The target was a eukaryotic non-specific serine/threonine protein kinase, possibly a single domain of it: MIEGRMHDEKVDLWSLGVLCYEFLVGKPPFETNTYQETYQRISRVEYTFPDFVTEGARDLISRLLLHNPSQRSTLREVLKHPWITANSSKPNCQKGKESTSKQS

The starting binder was this nanobody, with both chains numbered sequentially as shown: QVKLEESGGGLVQAGGSLRLSCAASGSTAYLFPEGWFRQAPGKEREFVADISILYGGPYYADSVKGRFTIYRDNYKNTVYLQMNSLKPEDTAVYYCNALDYYIPYHYWGQGTQVTVSS

In silico complex, binder last:
């Protein structure tokens, strides 16, 4: 059980959320200069979105970056997310401006 | 680069105590030591205890509950394992495990030997 957590799909989905955020924003969500502050932000899930991040991207990322692994999206749920299905011919987690311009 | 510094092992008589430490550092502030595994000669590596940002804790293997305590010092980015009432069956190499919350890798320490004599 505990060994499985570190290879668990839910740990990978948290990391996908971090990657998606960094890809869209240009820096990772919980970034600080100290381990103590970074730990606190991760544990409290404290991050914000710049204004240019679309509602679809915010919704996807917020479902990936949840404190409780049982509440975090599954891979199946991620693949069905409207932001993902609207961009199914492209890599996941692209900048929001590009994905909206290519789908409609 | 990732660096896990394990310490606190050694030889102790049954009934004694040891405290293991694992301090983690890397190129980013996303690497955190979270737990301990152990491996006795000729046996598979087994879980001992962890305390995780994502999964919470502390959690313990049944064989160590009530005897071992895991806790963190976030200022030092260090996880400790206080081992009390040690038994010869606790003899093993103890490995620290750390998780990078930016790059999804598990990092392992080099191990520290704990030997409990009867």
């Amino acid at each position: 059980m505990i060994e499985g957590r570190m290879h668990d799909e839910k740990v990978d989905l948290w990391s996908l959320g971090v990657l998606c955020y960094e890809f869209l924003v240009g820096k990772p969500p919980f970034e600080t200069n100290t381990y103590q502050e970074t730990y606190q932000r991760i544990s409290r899930v404290e991050y914000t979105f710049p204004d240019f991040v679309t509602e679809g991207a915010r919704d996807l990322i917020s479902r990936l970056l949840l404190h409780n692994p049982s509440q975090r999206s599954t891979l199946r749920e991620v693949l069905k997310h409207p932001w993902i299905t609207a961009n199914s011919s492209k890599p996941n987690c692209q900048k929001g401006k590009e994905s909206t311009s290519k789908q409609s | 680069q990732v660096k896990l510094e394990e310490s606190g092992g050694g030889l102790v008589q049954a009934g004694g105590s040891l405290r293991l430490s694992c301090a983690a550092s890397g190129s980013t502030a996303y690497l955190f030591p979270e737990g301990w595994f152990r491996q006795a000669p000729g046996k598979e590596r087994e879980f001992v205890a962890d305390i995780s940002i994502l999964y919470g804790g502390p959690y313990y293997a049944d064989s160590v509950k009530g005897r071992f305590t895991i806790y963190r010092d976030n200022y030092k980015n260090t996880v400790y394992l206080q081992m009390n009432s040690l038994k010869p069956e606790d003899t093993a190499v103890y490995y620290c495990n750390a998780l990078d919350y930016y790059i999804p890798y598990h990092y392992w320490g080099q191990g520290t030997q704990v030997t409990v004599s009867s």

All structures and changes in binding described here were computed, and none was checked by experiment.

The first variant changed the binder's G to M at position 26 and F to V at position 32, both in CDR1. G26 had made a backbone hydrogen bond to target Y35, while F32 nestled among target Y35, T38, Y39 and I42. Predicted affinity decreased, and the starting design remained the incumbent. V32 reached only Y39, and although M26 touched Y35, binder positions 26 and 28 both lost their hydrogen bonds to it. Valine was probably too small to replace the ring, though either mutation could have been responsible.

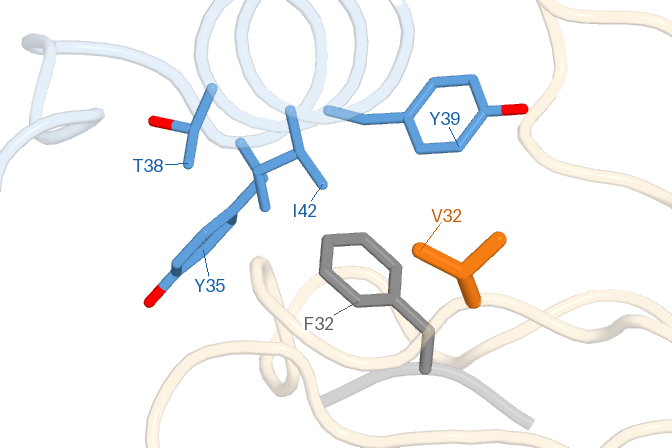
F to V at position 32, with the old side chain in gray, the new one in orange, and target Y35, T38, Y39 and I42 in blue. In every panel, a dashed line is a polar contact in that particular model; only those that persist from model to model count as bonds in the text.

Next came Y to D at position 101 in CDR3, where the tyrosine had rested against target W14 and I42. The mutation was computed to be unfavorable. The model could not place this variant reliably, but a short, charged side chain is plausibly a poor partner for two hydrophobic residues.

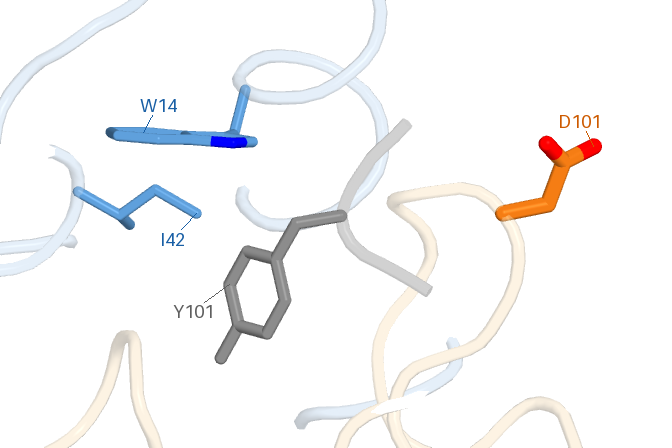
Y to D at position 101, overlaid on the incumbent's pose beside target W14 and I42.

Y to L at position 30 was paired with Y to E at position 102. In CDR1, Y30 had touched target P28, F30 and T38 and hydrogen-bonded to the backbone of E31. In CDR3, Y102 had met target V18, E22 and P28, with a hydrogen bond to E22. The variant scored below the incumbent, and its position on the target was uncertain. Leucine lacks tyrosine's hydroxyl and glutamate might repel E22, so both were suspects.

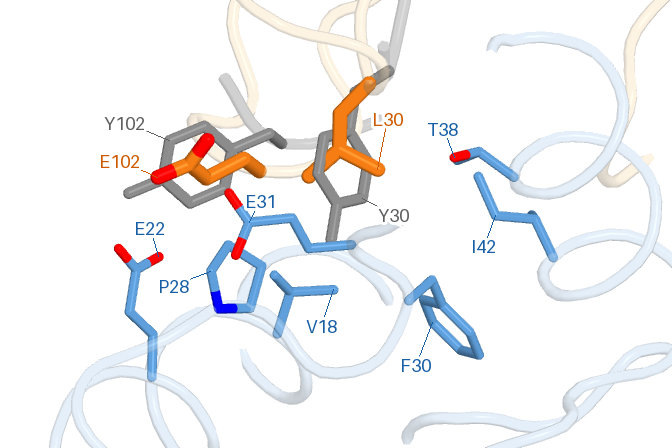
Y to L at position 30 and Y to E at position 102, near target V18, E22, P28, F30, E31 and T38.

Another variant combined Y to I at position 30 with L to F at position 99. Y30 had lain along the target loop around P28, whereas L99 in CDR3 only grazed target M6. Predicted affinity decreased sharply, and no dependable pose emerged. Losing the tyrosine's ring and hydrogen bond was a likely cause, although added bulk at 99 may have contributed.

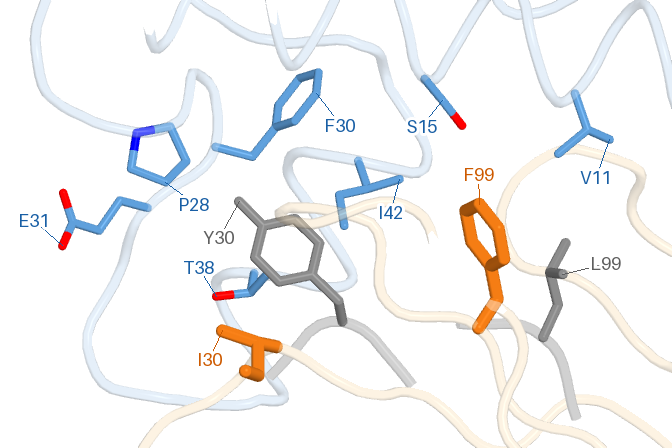
Y to I at position 30 and L to F at position 99, near target V11, S15, P28, E31 and T38.

Y to H at position 59 came with Y to H at position 102. Y59 in CDR2 had leaned on target R5, and Y102 on target V18, E22 and P28. The pair was predicted to be advantageous and was carried forward. H59 had no stable partner, H102 kept the hydrogen bond to E22, and binder L99 gained contact with target V11. Histidine may supply the polar interaction that E22 needs with less bulk, but neither mutation was tested alone.

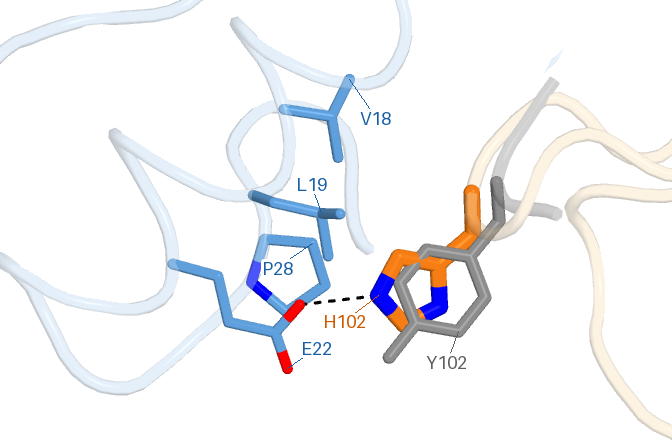
Y to H at position 102, with target V18, L19, E22 and P28.

The new incumbent received Y to F at position 30 and H to P at position 102. Y30 had hydrogen-bonded to the backbone of target E31 amid several ring contacts, and H102 to target E22. By the model, this variant was far less likely to bind, and it could not be placed with confidence. Neither new side chain can donate a hydrogen bond, which may explain the loss, and proline could also have distorted CDR3.

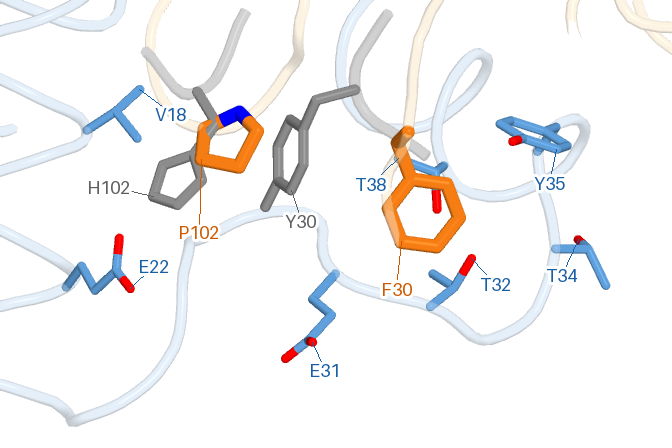
Y to F at position 30 and H to P at position 102, near target V18, E22, E31 and T38.

In CDR3, P to W at position 104 accompanied Y to F at position 105. P104 had touched target S15, and Y105 had no regular partner. The pair was predicted to be tolerated, scoring about level with the incumbent, and was not kept. W104 spread across target V11, W14 and S15, while F105 stayed unengaged. Binder F32 lost target I42, and binder L54 and L99 lost target V11, so gains and losses may have cancelled.

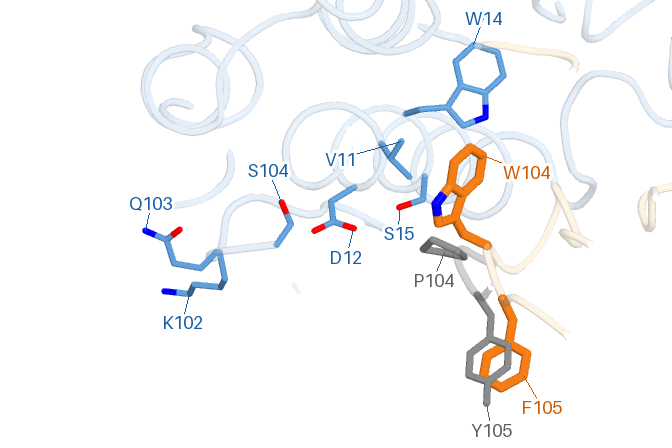
P to W at position 104 and Y to F at position 105, near target V11, D12, W14 and S15.

Y to N at position 55 replaced a CDR2 ring that lay against target K10, V11 and P69. Predicted affinity was essentially unchanged, and the incumbent stayed. N55 made no lasting contact, suggesting that the ring had contributed little despite its place in the interface.

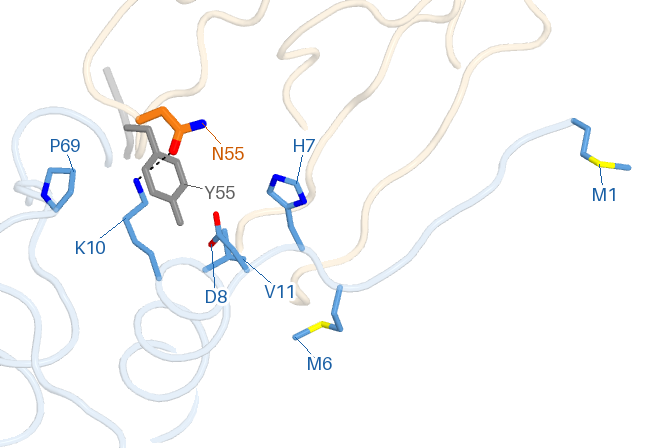
Y to N at position 55, with target H7, D8, K10, V11 and P69.

Y to H at position 30 was tried with P to R at position 104. Y30 had contacted target P28, F30, E31, T38 and I42, and P104 target S15. The combination was computed to be strongly unfavorable and gave no trustworthy pose. Histidine may be too short to reproduce the tyrosine's hydrogen bond, though the arginine could also have been at fault.

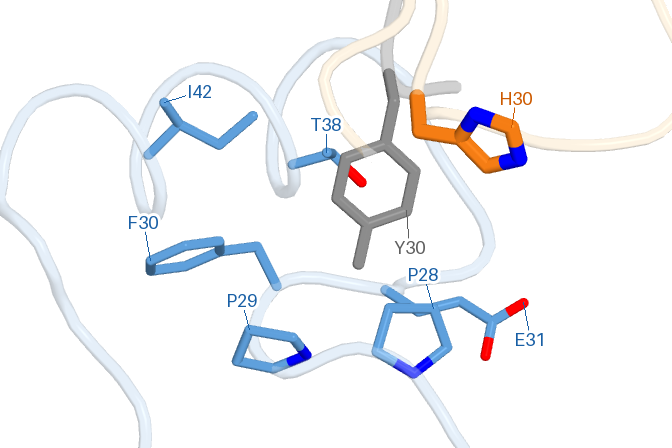
Y to H at position 30, with target P28, F30, E31, T38 and I42.

The next variant carried A to L at position 29 and D to E at position 50. A29 in CDR1 had touched target T34 and Y35. D50 in CDR2, originally salt-bridged to target R5, had no consistent partner in the incumbent. Predicted affinity increased, and both mutations were kept. L29 extended its reach to target N33, and E50 formed a salt bridge with R5. Both longer side chains may have closed small gaps, but their contributions were not separated here.

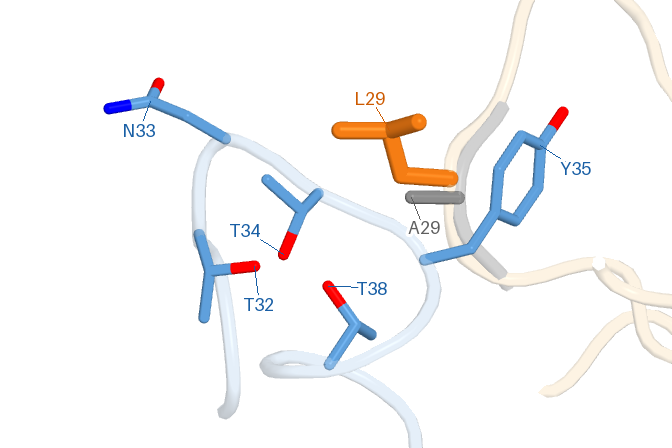
A to L at position 29, with target N33, T34 and Y35.

P to G at position 104 removed the ring that had sat against target S15. This variant scored above the incumbent and replaced it. G104 made a backbone hydrogen bond to S15, and binder Y55 switched its hydrogen bond from target D8 to the backbone of H7. Glycine has the backbone NH that proline lacks, and its flexibility probably helped the loop settle against the target helix.

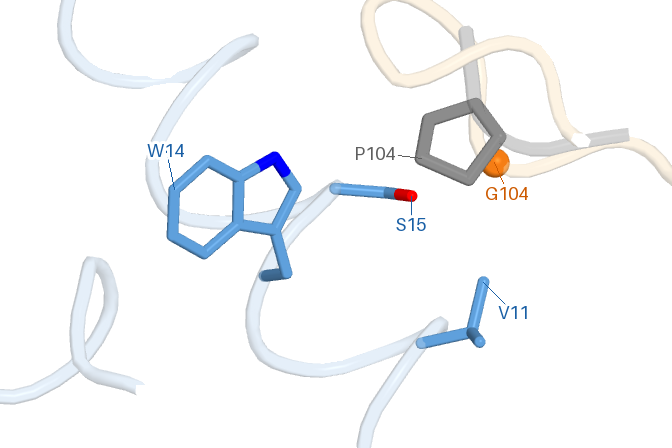
P to G at position 104, with target V11, W14 and S15.

In CDR2, L to I at position 54 altered a residue that touched target K10, V11 and W14 and made a backbone hydrogen bond to K10. The mutation was predicted to be neutral and was not adopted. I54 lost the hydrogen bond but kept the same neighbors, so hydrophobic coverage may be what mattered here.

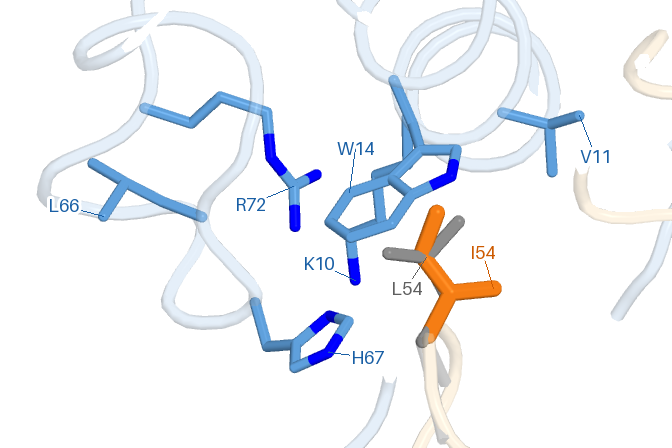
L to I at position 54, with target K10, V11 and W14.

L to M at position 54 was combined with G to H at position 104. L54 had covered target K10, V11 and W14, and G104 had hydrogen-bonded to target S15. The variant was less likely to bind, by the model. M54 retained only W14, and H104 touched V11 instead of bonding to S15. Binder Y55 also lost its bond to target H7, and L99 its contact with V11. Either mutation could have loosened the fit along this helix.

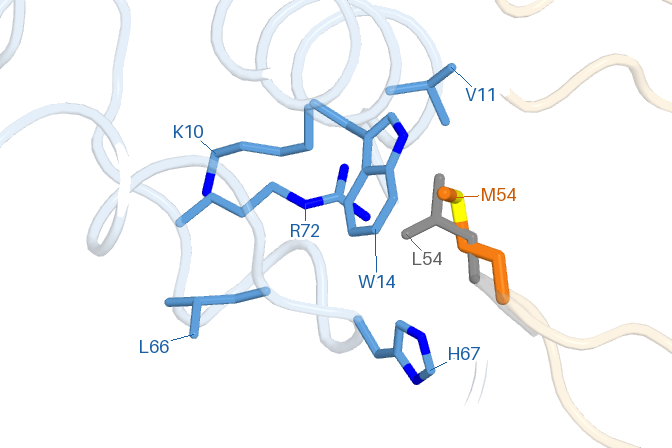
L to M at position 54, with target K10, V11 and W14.

G to L at position 104, on its own, added a side chain where the backbone had bonded to target S15. It was predicted to be severely damaging. L104 touched target V11, W14 and S15, but the hydrogen bond disappeared, as did binder Y101's backbone bond to W14 and L99's contact with V11. Since tryptophan had been tolerated in place of proline, size alone seems an incomplete explanation. More likely, glycine allowed a close backbone fit that extra side-chain contacts could not replace.

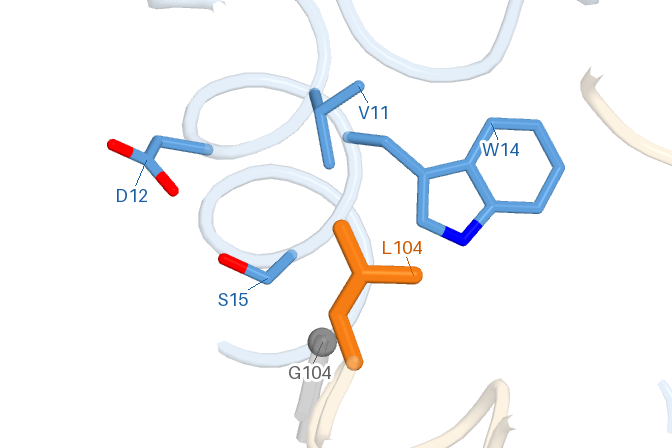
G to L at position 104, with target V11, D12, W14 and S15.

L to M at position 54 returned alongside Y to K at position 101. L54 had lain against target K10, V11 and W14, and Y101 against target W14 and I42. The variant scored far below the incumbent. M54 shifted to target P69, and binder H102 traded target P28 for V18. K101 kept the tyrosine's partners but brought a positive charge close to target R72. Repulsion, the missing aromatic ring and the displaced methionine may all have contributed.

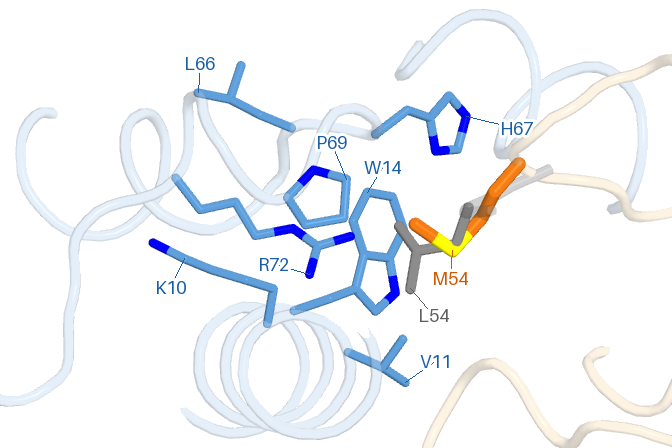
L to M at position 54, with target K10, V11, W14, P69 and R72.

L to V at position 29 and L to G at position 54 shortened two leucines. The former had touched target N33, T34 and Y35, and the latter target K10, V11 and W14. Predicted affinity decreased. V29 met T34 and T38, G54 merely brushed target S43 and H67, and binder Y55 left target H7 and V11 for P69. Reduced hydrophobic coverage at either site was a plausible cause.

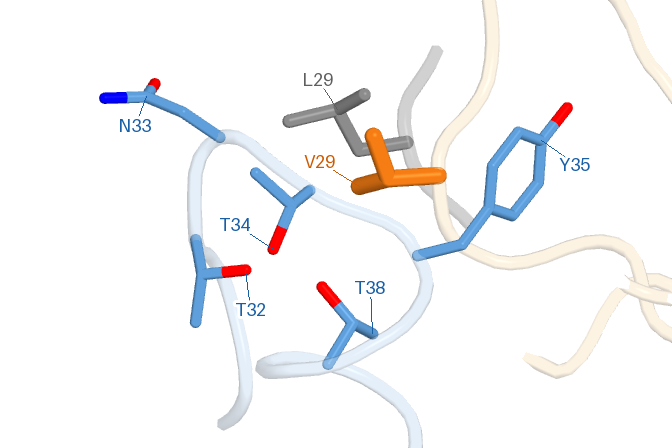
L to V at position 29, with target N33, T34, Y35 and T38.

I to L at position 53 was paired with G to R at position 104. I53 in CDR2 had contacted target Y39, I42 and H67, while G104 bonded to target S15. The pair was computed to be highly unfavorable. L53 kept Y39 and I42 and exchanged H67 for S43. R104 gained a salt bridge to target D12 but lost the backbone bond, and binder H102 lost target P28. The earlier result for leucine at 104 points toward the loss of glycine, without excluding an effect at 53.

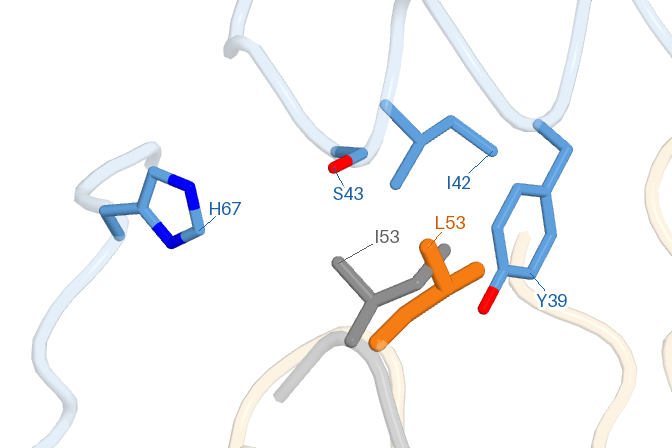
I to L at position 53, with target Y39, I42, S43 and H67.

E to D at position 50 restored the starting residue at a site that no longer held a steady contact with the target. The reversal was predicted to be tolerated, with no clear gain, so E50 stayed. D50 was equally unengaged, hinting that the earlier paired improvement owed more to L29.

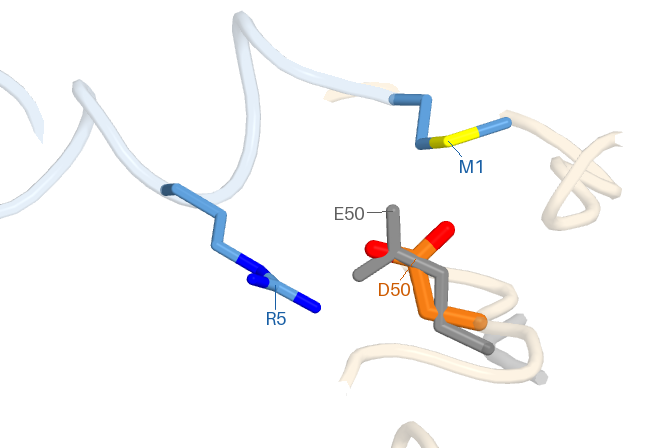
E to D at position 50, with target M1 and R5.

Y to R at position 30 came with I to E at position 53. Y30 had touched target P28 and T38 and hydrogen-bonded to the backbones of P29 and E31, while I53 sat against target Y39, I42 and H67. Predicted affinity fell steeply, and the model found no reliable arrangement for the complex. Both mutations put charge on largely nonpolar contact sites, which probably suited them poorly.

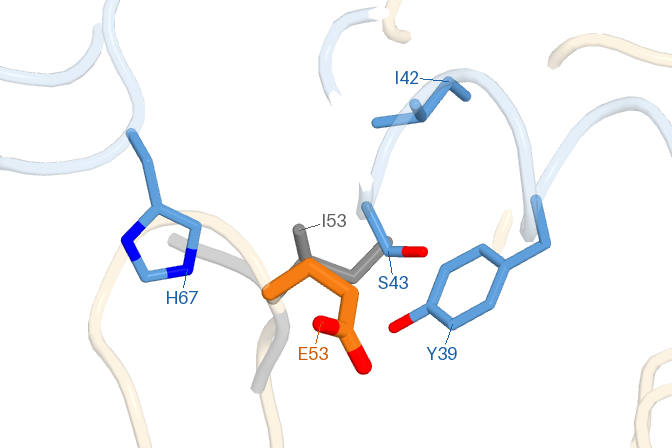
I to E at position 53, with target Y39, I42, S43 and H67.

The best design overall carried A to L at position 29, D to E at position 50, Y to H at position 59, Y to H at position 102 and P to G at position 104. It scored far above the start, with a confidently predicted interface.

Its sequence was: QVKLEESGGGLVQAGGSLRLSCAASGSTLYLFPEGWFRQAPGKEREFVAEISILYGGPHYADSVKGRFTIYRDNYKNTVYLQMNSLKPEDTAVYYCNALDYHIGYHYWGQGTQVTVSS

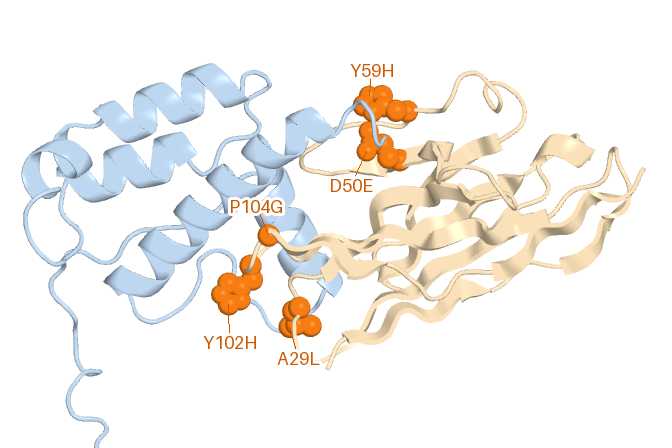
The final complex, with the target in pale blue, the binder in pale orange and the side chains that differ from the start as orange spheres.

Taken together, the predictions favored a binder that covered the target's Y35, T38, Y39 and I42 with aromatic and aliphatic side chains, supplied by L29, Y30, F32 and I53 and supported by framework R72, N74 and N77. Tyrosine at 30 also bonded to the backbone of the neighboring target loop, and every variant replacing it scored lower, although each carried a second mutation. Around target V11 and W14, the model favored leucine or isoleucine at binder position 54 and tyrosine at 101. It also favored glycine at 104 for a backbone bond to target S15, and a hydrogen-bond donor such as histidine at 102 facing target E22.

Binder positions 50 and 55 appeared more forgiving. The predictions argued against charged residues at 30, 53 and 101, against shrinking the hydrophobic side chains at 29, 32 and 54, and against giving up G104 for extra contacts. Of those warnings, only the ones at 101 and 104 were backed by single mutations.